Fitting an antibody to a cold-shock domain

The site on this cold-shock DNA-binding domain protein, from the Bacteroidota/Chlorobiota group, poses a problem of mixed chemistry. Arginines, acidic side chains and hydrophobic groups share its strands and loops, and one binder must accommodate them all.

Target: MAARRGVVKWFDAKKGYGFIIHPEGGADIFVHYSQIISERRFKTLRTGQIVEFELHEGPKGLHARNVVPLDEVQRKAASGERTPRQQQSHSLSRS

Starting antibody Fv: VH: EVQLQQSGPELVKPGASVKMSCKASGYTFADYIMHWVKQKPGQGLEWIGYIVISYGRAKYNEKFKGKATLTSDKSSSTAYMELSSLTSEDSAVYYCARGFAFAYWGQGTLVTVSA VL: DIVMTQSPATLSVTPGDRVSLSCRASQSIGNQLHWYRQKSHESPRLLIKYASQRLSGIPSRFSGSGSGSDFTLSINSVEPEDVGVYYCQNALVSPITFGSGTKLEIK

Here is the predicted structure of the unmutated complex.
């Protein structure tokens, strides 16, 4: 499986999940905090942050594994406010 | 002004190792990843890997695993690449480049491996 | 690995000509394609990111188009300073890969 690069659409640090904008124009890609590779105790992502990840398809839709924050944040997305988020129950059933 | 200043040229013998540096200025060093790129004389560009400065994780092109080692020192705002077990195939210019779309490049470090 | 194929290998033109440089990916990469120019004895310079987004400071005569696997860099009216080798880059999938380049020369 080849790693892909994408941009975080939003991530809810309290709920521990969010989405990555599909780099090829498909459906949004679910990301759970447990897949974030980081030395921080509280693993989170920022809106607009560039990440590298493995794209997987499960019964609940697309999800990301081994998500590496690349630290760079796209300017427009970085200044955007956090939008309301819905919990994606499909990907949570896999974890 | 963002600048990436690389260490000077290296003339080395086969079998030796070399460690080169890329000193960053004009931005917060830990906010961006650093890529490394190889270019043999008169040839194209080959991606070596990157290091995430904020937490020290490196990722390598499979071709360079065991050849290149990427590290950094946040206190000096400097990224490093070490090349081991040098052969003539390692003679090239090596660039550091910042960020996702490689908007900023160092000036390159020439490595010449000769017996 | 995604193979990036550039054509032509060399392009010799007269100042003022409109030119198009082709880049083809061996599989779809969406819009995750960047263009660089490298002048002799210099580092590469990023011109276009995400297939069509020109960087600040890059002259408007440069434009990028395409998506998926077929991409074009256009220069509306070539100037002598545009001499160099142009590289396209897959930015979607690791390993990052570059095309072999198109050398642009002025007659």
């Amino acid at each position: 499986m080849a790693a892909r690069r994408g941009v975080v659409k939003w991530f809810d640090a309290k709920k521990g999940y969010g989405f990555i904008i599909h780099p090829e124009g498909g459906a949004d890609i679910f990301v759970h905090y447990s897949q974030i590779i980081s030395e921080r105790r509280f693993k989170t992502l920022r809106t607009g942050q560039i990440v590298e990840f493995e794209l997987h398809e499960g019964p609940k839709g697309l999800h990301a594994r081994n998500v590496v924050p690349l630290d760079e944040v796209q300017r427009k997305a970085a200044s955007g406010e956090r939008t309301p988020r819905q919990q994606q129950s499909h990907s949570l059933s896999r974890s | 002004e963002v600048q990436l200043q690389q260490s000077g040229p290296e003339l080395v013998k086969p079998g030796a190792s070399v460690k080169m540096s890329c000193k960053a200025s004009g931005y917060t060093f830990a906010d961006y990843i650093m890529h490394w790129v190889k270019q043999k004389p008169g040839q194209g560009l080959e991606w070596i890997g990157y290091i995430v400065i904020s937490y020290g994780r490196a990722k390598y092109n499979e071709k360079f695993k065991g050849k290149a080692t990427l590290t950094s020192d946040k206190s000096s705002s400097t990224a490093y690449m070490e090349l081991s077990s040098l052969t003539s195939e390692d003679s090239a210019v090596y660039y550091c480049a910042r960020g996702f779309a490689f908007a900023y490049w160092g000036q390159g470090t020439l490595v010449t491996v000769s017996a | 690995d995604i193979v990036m194929t550039q054509s032509p290998a060399t392009l010799s033109v007269t100042p003022g000509d409109r030119v198009s440089l082709s880049c083809r990916a061996s599989q779809s990469i969406g819009n995750q394609l960047h263009w660089y120019r490298q002048k002799s004895h210099e580092s590469p310079r990023l011109l276009i990111k995400y297939a069509s987004q020109r960087l600040s400071g890059i002259p408007s005569r440069f434009s990028g188009s395409g998506s998926g696997s077929d991409f074009t860099l256009s220069i509306n009216s070539v100037e002598p300073e545009d001499v160099g080798v142009y590289y396209c880059q897959n930015a979607l999938v690791s390993p990052i890969t570059f095309g072999s380049g198109t050398k642009l020369e002025i007659k």

HC and LC mark the binder's heavy and light chains, each numbered sequentially rather than by an antibody scheme; residues without a chain label are the target's. All structures and binding changes here are computed, not measured. Each mutant is made from the running best and compared with it, and its replacements are dropped unless stated otherwise.

Mutant 1. Problem: Make a call on arginine in place of LC Ile96: keep, cut, or indifferent? Solution: Cut; predicted binding worsens greatly. The isoleucine, in CDR-L3, packs against Arg5, whereas the mutant yields no reliable model of the complex. Setting one positive charge beside another is a likely cause.

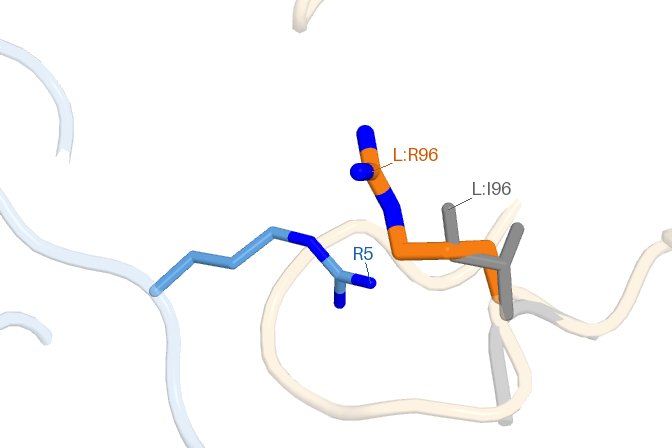
Arginine in place of LC Ile96, overlaid on the earlier pose near Arg5, with the old side chain gray, the new one orange and target residues blue. The close-ups each come from a single predicted structure, whose polar contacts are dashed; the text goes by what most predictions agree on, which may be fewer bonds.

Mutant 2. Problem: In which direction does tryptophan in place of LC Gln32 push predicted binding? Solution: Upward, and this becomes the running best. The CDR-L1 glutamine only grazes Pro23. Tryptophan lies against Arg5, Gly6, Val7 and Pro23 and hydrogen-bonds to the Pro23 backbone, so its broad ring probably covers surface that went unused. HC Val93 and HC Leu110 also gain contact with Leu92 in the target's tail.

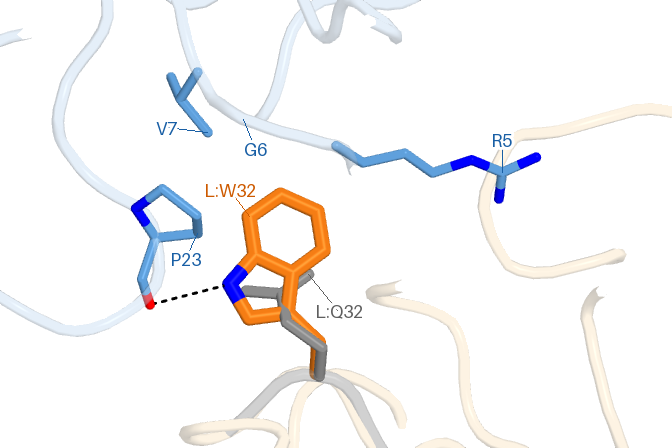
Tryptophan in place of LC Gln32, with the old binder overlaid on the new pose, beside Arg5, Gly6, Val7 and Pro23.

Mutant 3. Problem: Would valine in place of HC Tyr50 make a stronger or a weaker candidate? Solution: Far weaker, the model suggests. This CDR-H2 tyrosine both rests against Glu52 and hydrogen-bonds to it. With valine, no dependable pose emerges, perhaps because a short, nonpolar side chain offers nothing to the charged groups nearby.

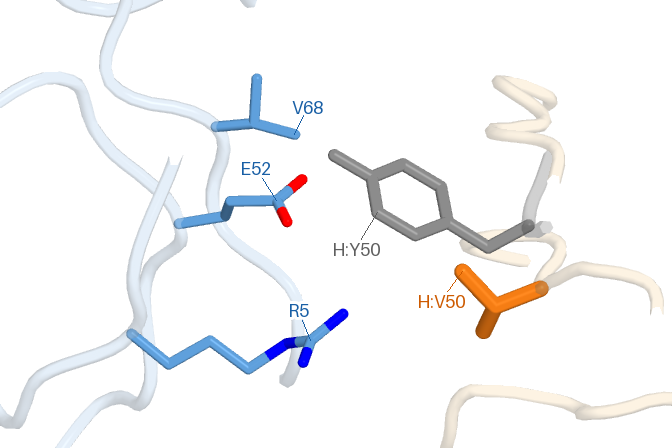
Valine in place of HC Tyr50, with Arg5, Glu52 and Val68.

Mutant 4. Problem: If built, would a mutant with serine in place of HC Asp31 and valine in place of HC Phe100 beat the running best? Solution: Most likely yes, by prediction, and both replacements carry forward. In CDR-H1, HC residue 31 stays peripheral, brushing Asp71 and Glu72 instead of Arg40 and Asp71. In CDR-H3, valine keeps phenylalanine's packing on Ile50 and Leu70 and its backbone hydrogen bond to Glu72, while trading contact with Arg5 for packing on Glu72. The pose moves and some tail contacts vanish. Less negative charge near an acidic loop may help, as may a more compact fit, but neither replacement can be credited alone.

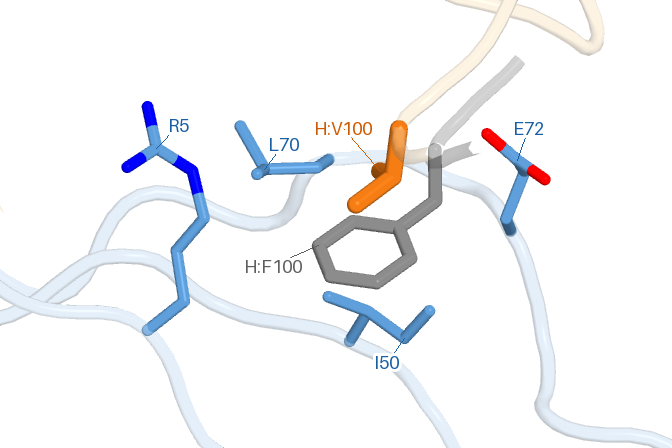
Valine in place of HC Phe100, with Arg5, Ile50, Leu70 and Glu72.

Mutant 5. Problem: Does aspartate in place of LC Leu92 compromise predicted binding? Solution: Yes, it does. The CDR-L3 leucine nestles against Arg4, Pro23 and Glu24. Aspartate keeps the backbone hydrogen bond to Arg5 and forms a salt bridge with Arg4, but gives up the packing and sits near the like charge of Glu24. As the binder shifts, LC Trp32 loses Pro23 and LC Ser94 loses its hydrogen bond to Arg5. The salt bridge apparently cannot repay these losses.

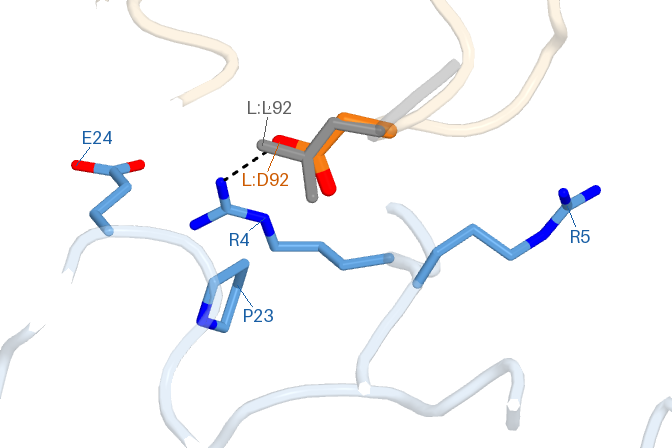
Aspartate in place of LC Leu92, with Arg4, Arg5, Pro23 and Glu24.

Mutant 6. Problem: With asparagine in place of HC Ser54, is binding predicted to tighten or loosen? Solution: It loosens, by the look of the model. The CDR-H2 serine hydrogen-bonds to Asp71, which asparagine hardly reaches, and neighboring HC Tyr55 loses its bond to the Pro69 backbone. The longer amide probably cannot reproduce the small hydroxyl's geometry.

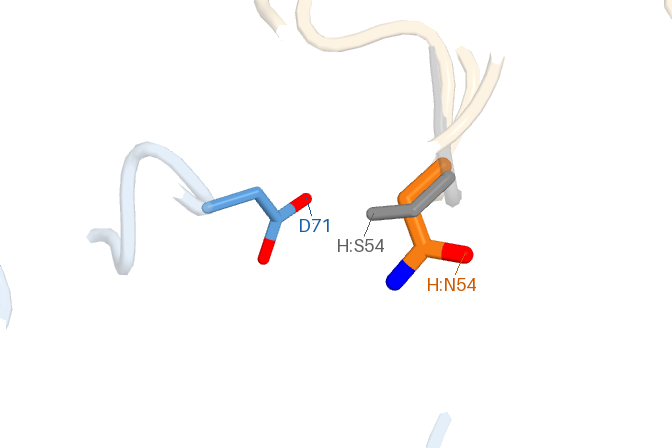
Asparagine in place of HC Ser54, with Asp71.

Mutant 7. Problem: Keep, cut, or indifferent: arginine in place of HC Lys59, together with serine in place of LC Trp32? Solution: Cut; computed binding worsens. Arginine preserves the CDR-H2 lysine's salt bridge with Glu52. Serine makes no lasting contact where tryptophan covered Arg5 through Val7 and Pro23, and the pose changes. The missing ring is the likelier cause, though the two replacements are not separated.

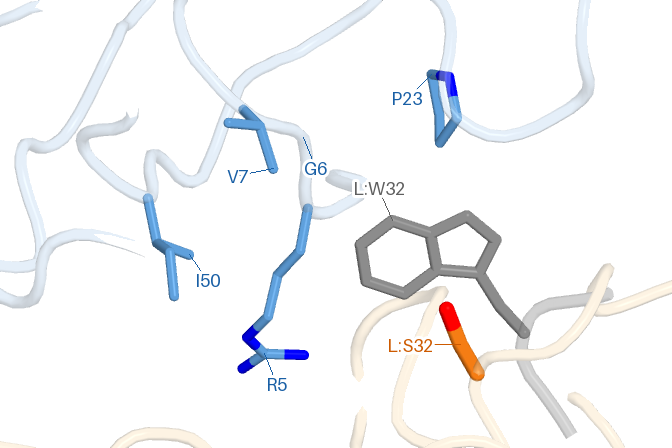
Serine in place of LC Trp32, with Arg5, Gly6, Val7, Pro23 and Ile50.

Mutant 8. Problem: Which way does threonine in place of LC Leu92 push predicted binding? Solution: Downward. Threonine retains the backbone pairing with Arg5 and adds another hydrogen bond to that backbone, but leucine's packing disappears. In the altered pose, LC Ser94 loses hydrogen bonds to Arg5 and Glu52, although it gains contact with Ala3, as HC Arg57 does with Val68. Both aspartate and threonine thus suggest that nonpolar bulk matters here.

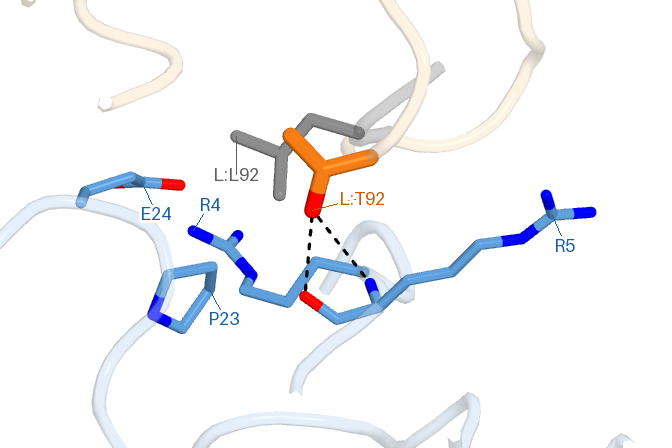
Threonine in place of LC Leu92, with Arg4, Arg5, Pro23 and Glu24.

Mutant 9. Problem: Would lysine in place of HC Tyr32, with glycine in place of LC Trp32, make a stronger or a weaker candidate? Solution: Weaker, the prediction suggests. In CDR-H1, lysine packs on Glu72 as tyrosine does and adds a salt bridge to it, but approaches the positive Arg75. Glycine leaves the tryptophan's patch bare. The binder resettles, with LC Ile96 leaving Arg5 and LC Ser94 losing bonds to Arg5 and Glu52. The lysine's own effect remains unknown.

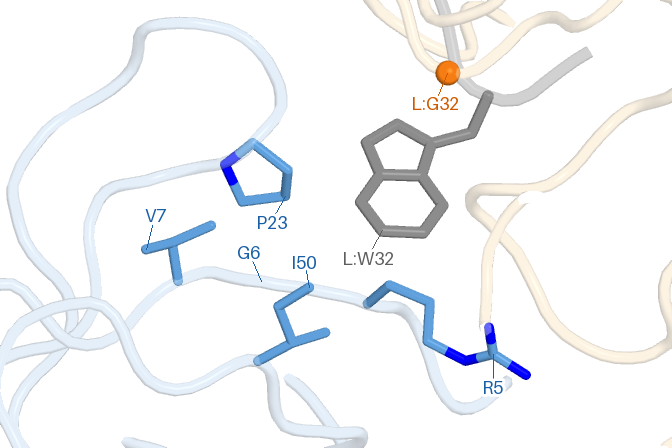
Glycine in place of LC Trp32, with Arg5, Gly6, Val7, Pro23 and Ile50.

Mutant 10. Problem: Would a mutant with arginine in place of LC Ser28 beat the running best? Solution: Probably not; they are predicted to be about even, so serine stays. This CDR-L1 serine hydrogen-bonds to Glu24. Arginine, despite its complementary charge, only skims that residue in a shifted pose. The hydrogen bond appears dispensable.

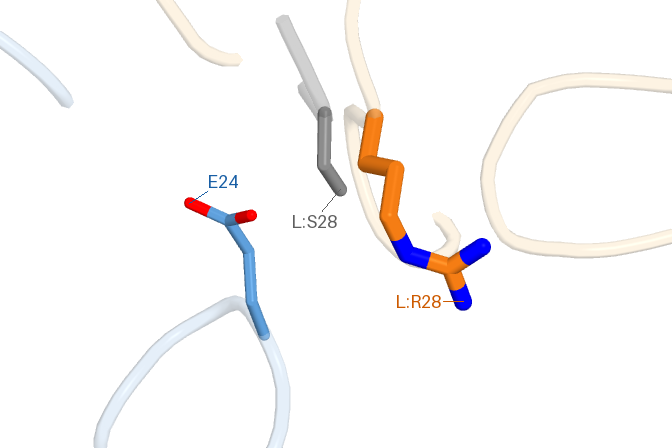
Arginine in place of LC Ser28, with Glu24.

Mutant 11. Problem: Does phenylalanine in place of LC Trp32 compromise modelled binding? Solution: Yes, it does. The smaller ring still meets Arg5 and Pro23, but loses Gly6 and Val7 as the pose adjusts. This single replacement suggests that aromatic character is not enough, and that tryptophan's breadth counts.

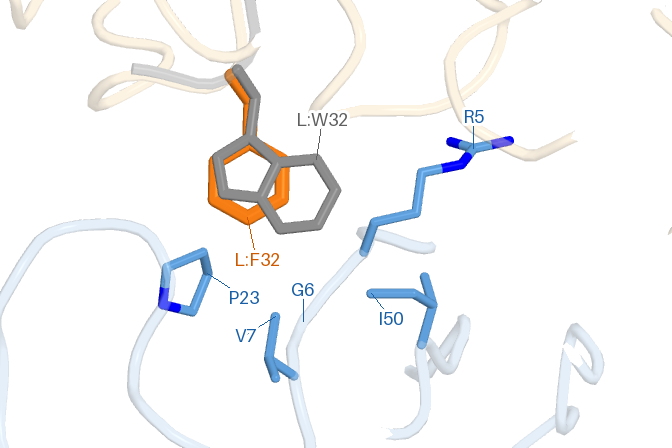
Phenylalanine in place of LC Trp32, with Arg5, Gly6, Val7, Pro23 and Ile50.

Mutant 12. Problem: With aspartate in place of HC Tyr50, is predicted binding tightened or loosened? Solution: Seemingly neither, and tyrosine stays. Aspartate gives up Glu52 and Leu70 but forms a salt bridge with Arg5. In the rearranged interface, HC Ser31 engages Glu72, HC Tyr32 moves from Glu72 to Asp71, and HC Ser54 and HC Tyr55 lose hydrogen bonds. Taken with valine's result, this suggests that the position needs a polar partner for either Glu52 or Arg5, with the ring optional.

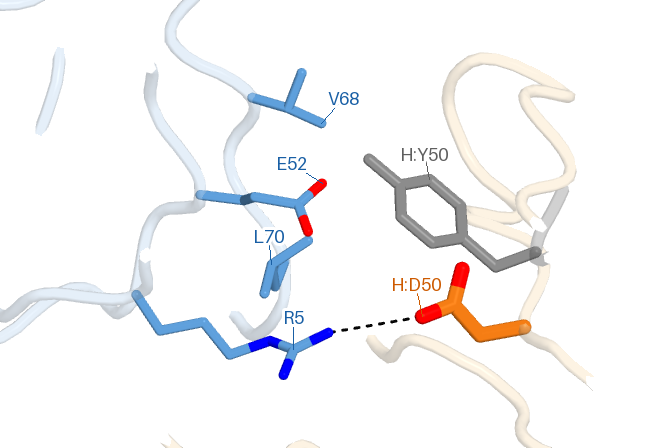
Aspartate in place of HC Tyr50, with Arg5, Glu52, Val68 and Leu70.

Mutant 13. Problem: What is the call on proline in place of HC Ile53: keep, cut, or indifferent? Solution: Cut; predicted binding worsens. Neither residue touches the target consistently, so contacts do not explain the result. Proline's constrained backbone might disturb CDR-H2.

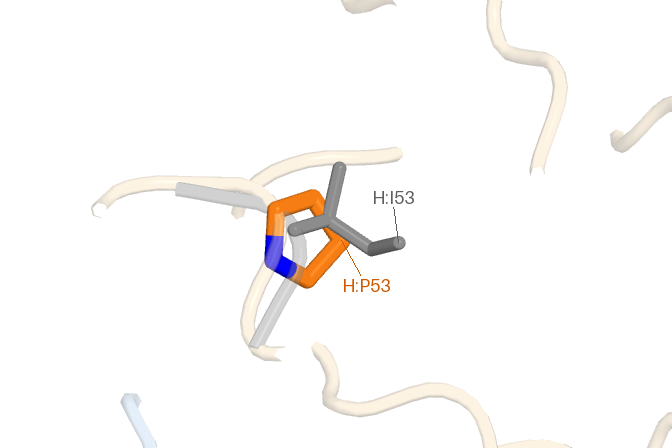
Proline in place of HC Ile53, with no target residue near enough to draw.

Mutant 14. Problem: In which direction does tyrosine in place of HC Arg57 push computed binding? Solution: Upward, and this becomes the running best. The CDR-H2 arginine leans on Ile37, while tyrosine, with a shift in pose, covers both Ile37 and Val68. An uncharged ring plausibly suits this hydrophobic pair better than a flexible, charged chain.

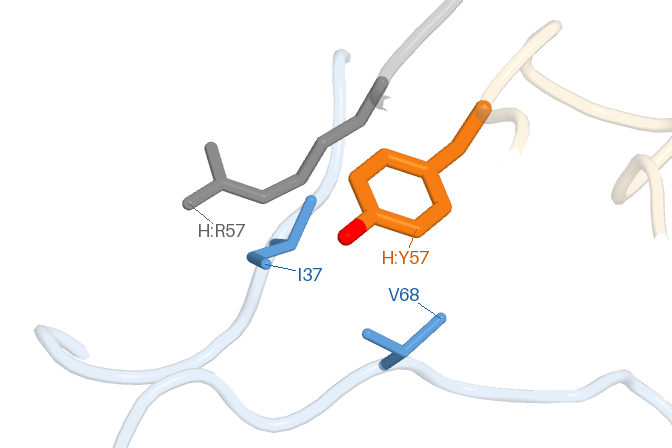
Tyrosine in place of HC Arg57, with Ile37 and Val68.

Mutant 15. Problem: Would aspartate in place of LC Ala91 make a stronger or a weaker candidate? Solution: Weaker, according to the model. The CDR-L3 alanine scarcely touches Arg5. Aspartate forms a salt bridge with it, and HC Tyr55 gains a bond to the Ile37 backbone, but LC Ile96 loses its packing on Arg5 and LC Leu92 its packing on Arg4. Those losses, and the cost of stripping water from a carboxylate, may outweigh the gains.

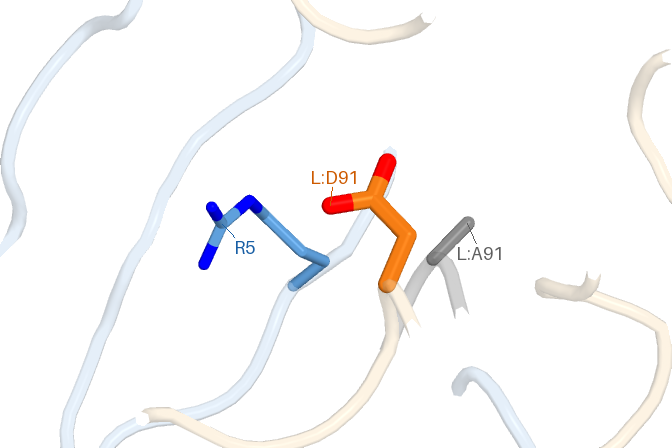
Aspartate in place of LC Ala91, with Arg5.

The overall best is mutant 14, carrying LC Trp32, HC Ser31, HC Val100 and HC Tyr57. It is predicted to bind far better than the starting design, with a confidently modelled interface.

Final design: VH: EVQLQQSGPELVKPGASVKMSCKASGYTFASYIMHWVKQKPGQGLEWIGYIVISYGYAKYNEKFKGKATLTSDKSSSTAYMELSSLTSEDSAVYYCARGVAFAYWGQGTLVTVSA VL: DIVMTQSPATLSVTPGDRVSLSCRASQSIGNWLHWYRQKSHESPRLLIKYASQRLSGIPSRFSGSGSGSDFTLSINSVEPEDVGVYYCQNALVSPITFGSGTKLEIK

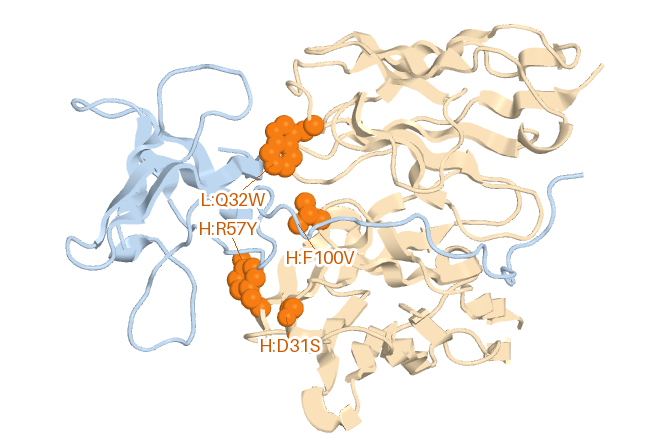
The final complex, with the target pale blue, the binder pale orange and side chains that differ from the start as orange spheres.

What does this target want? The predictions favor broad packing: tryptophan at LC 32 across Arg5, Gly6, Val7 and Pro23; leucine at LC 92 against Arg4, Pro23 and Glu24; isoleucine at LC 96 beside Arg5; and tyrosine at HC 57 over Ile37 and Val68. Valine at HC 100 fits Ile50 and Leu70, though it is tested only alongside HC Ser31.

Among polar contacts, they favor a small hydroxyl at HC 54 for Asp71 and a side chain at HC 50 that can engage Glu52 or Arg5. HC Lys59 also pairs with Glu52. The target's tail, from Glu81 to Ser93, lies largely against the antibody framework in the final model, but tail contacts come and go and are a less secure guide.

The predictions argue against shrinking LC Trp32, and against arginine at LC 96, valine at HC 50 or proline at HC 53. They also discourage trading CDR-L3 packing for a new salt bridge or hydrogen bond.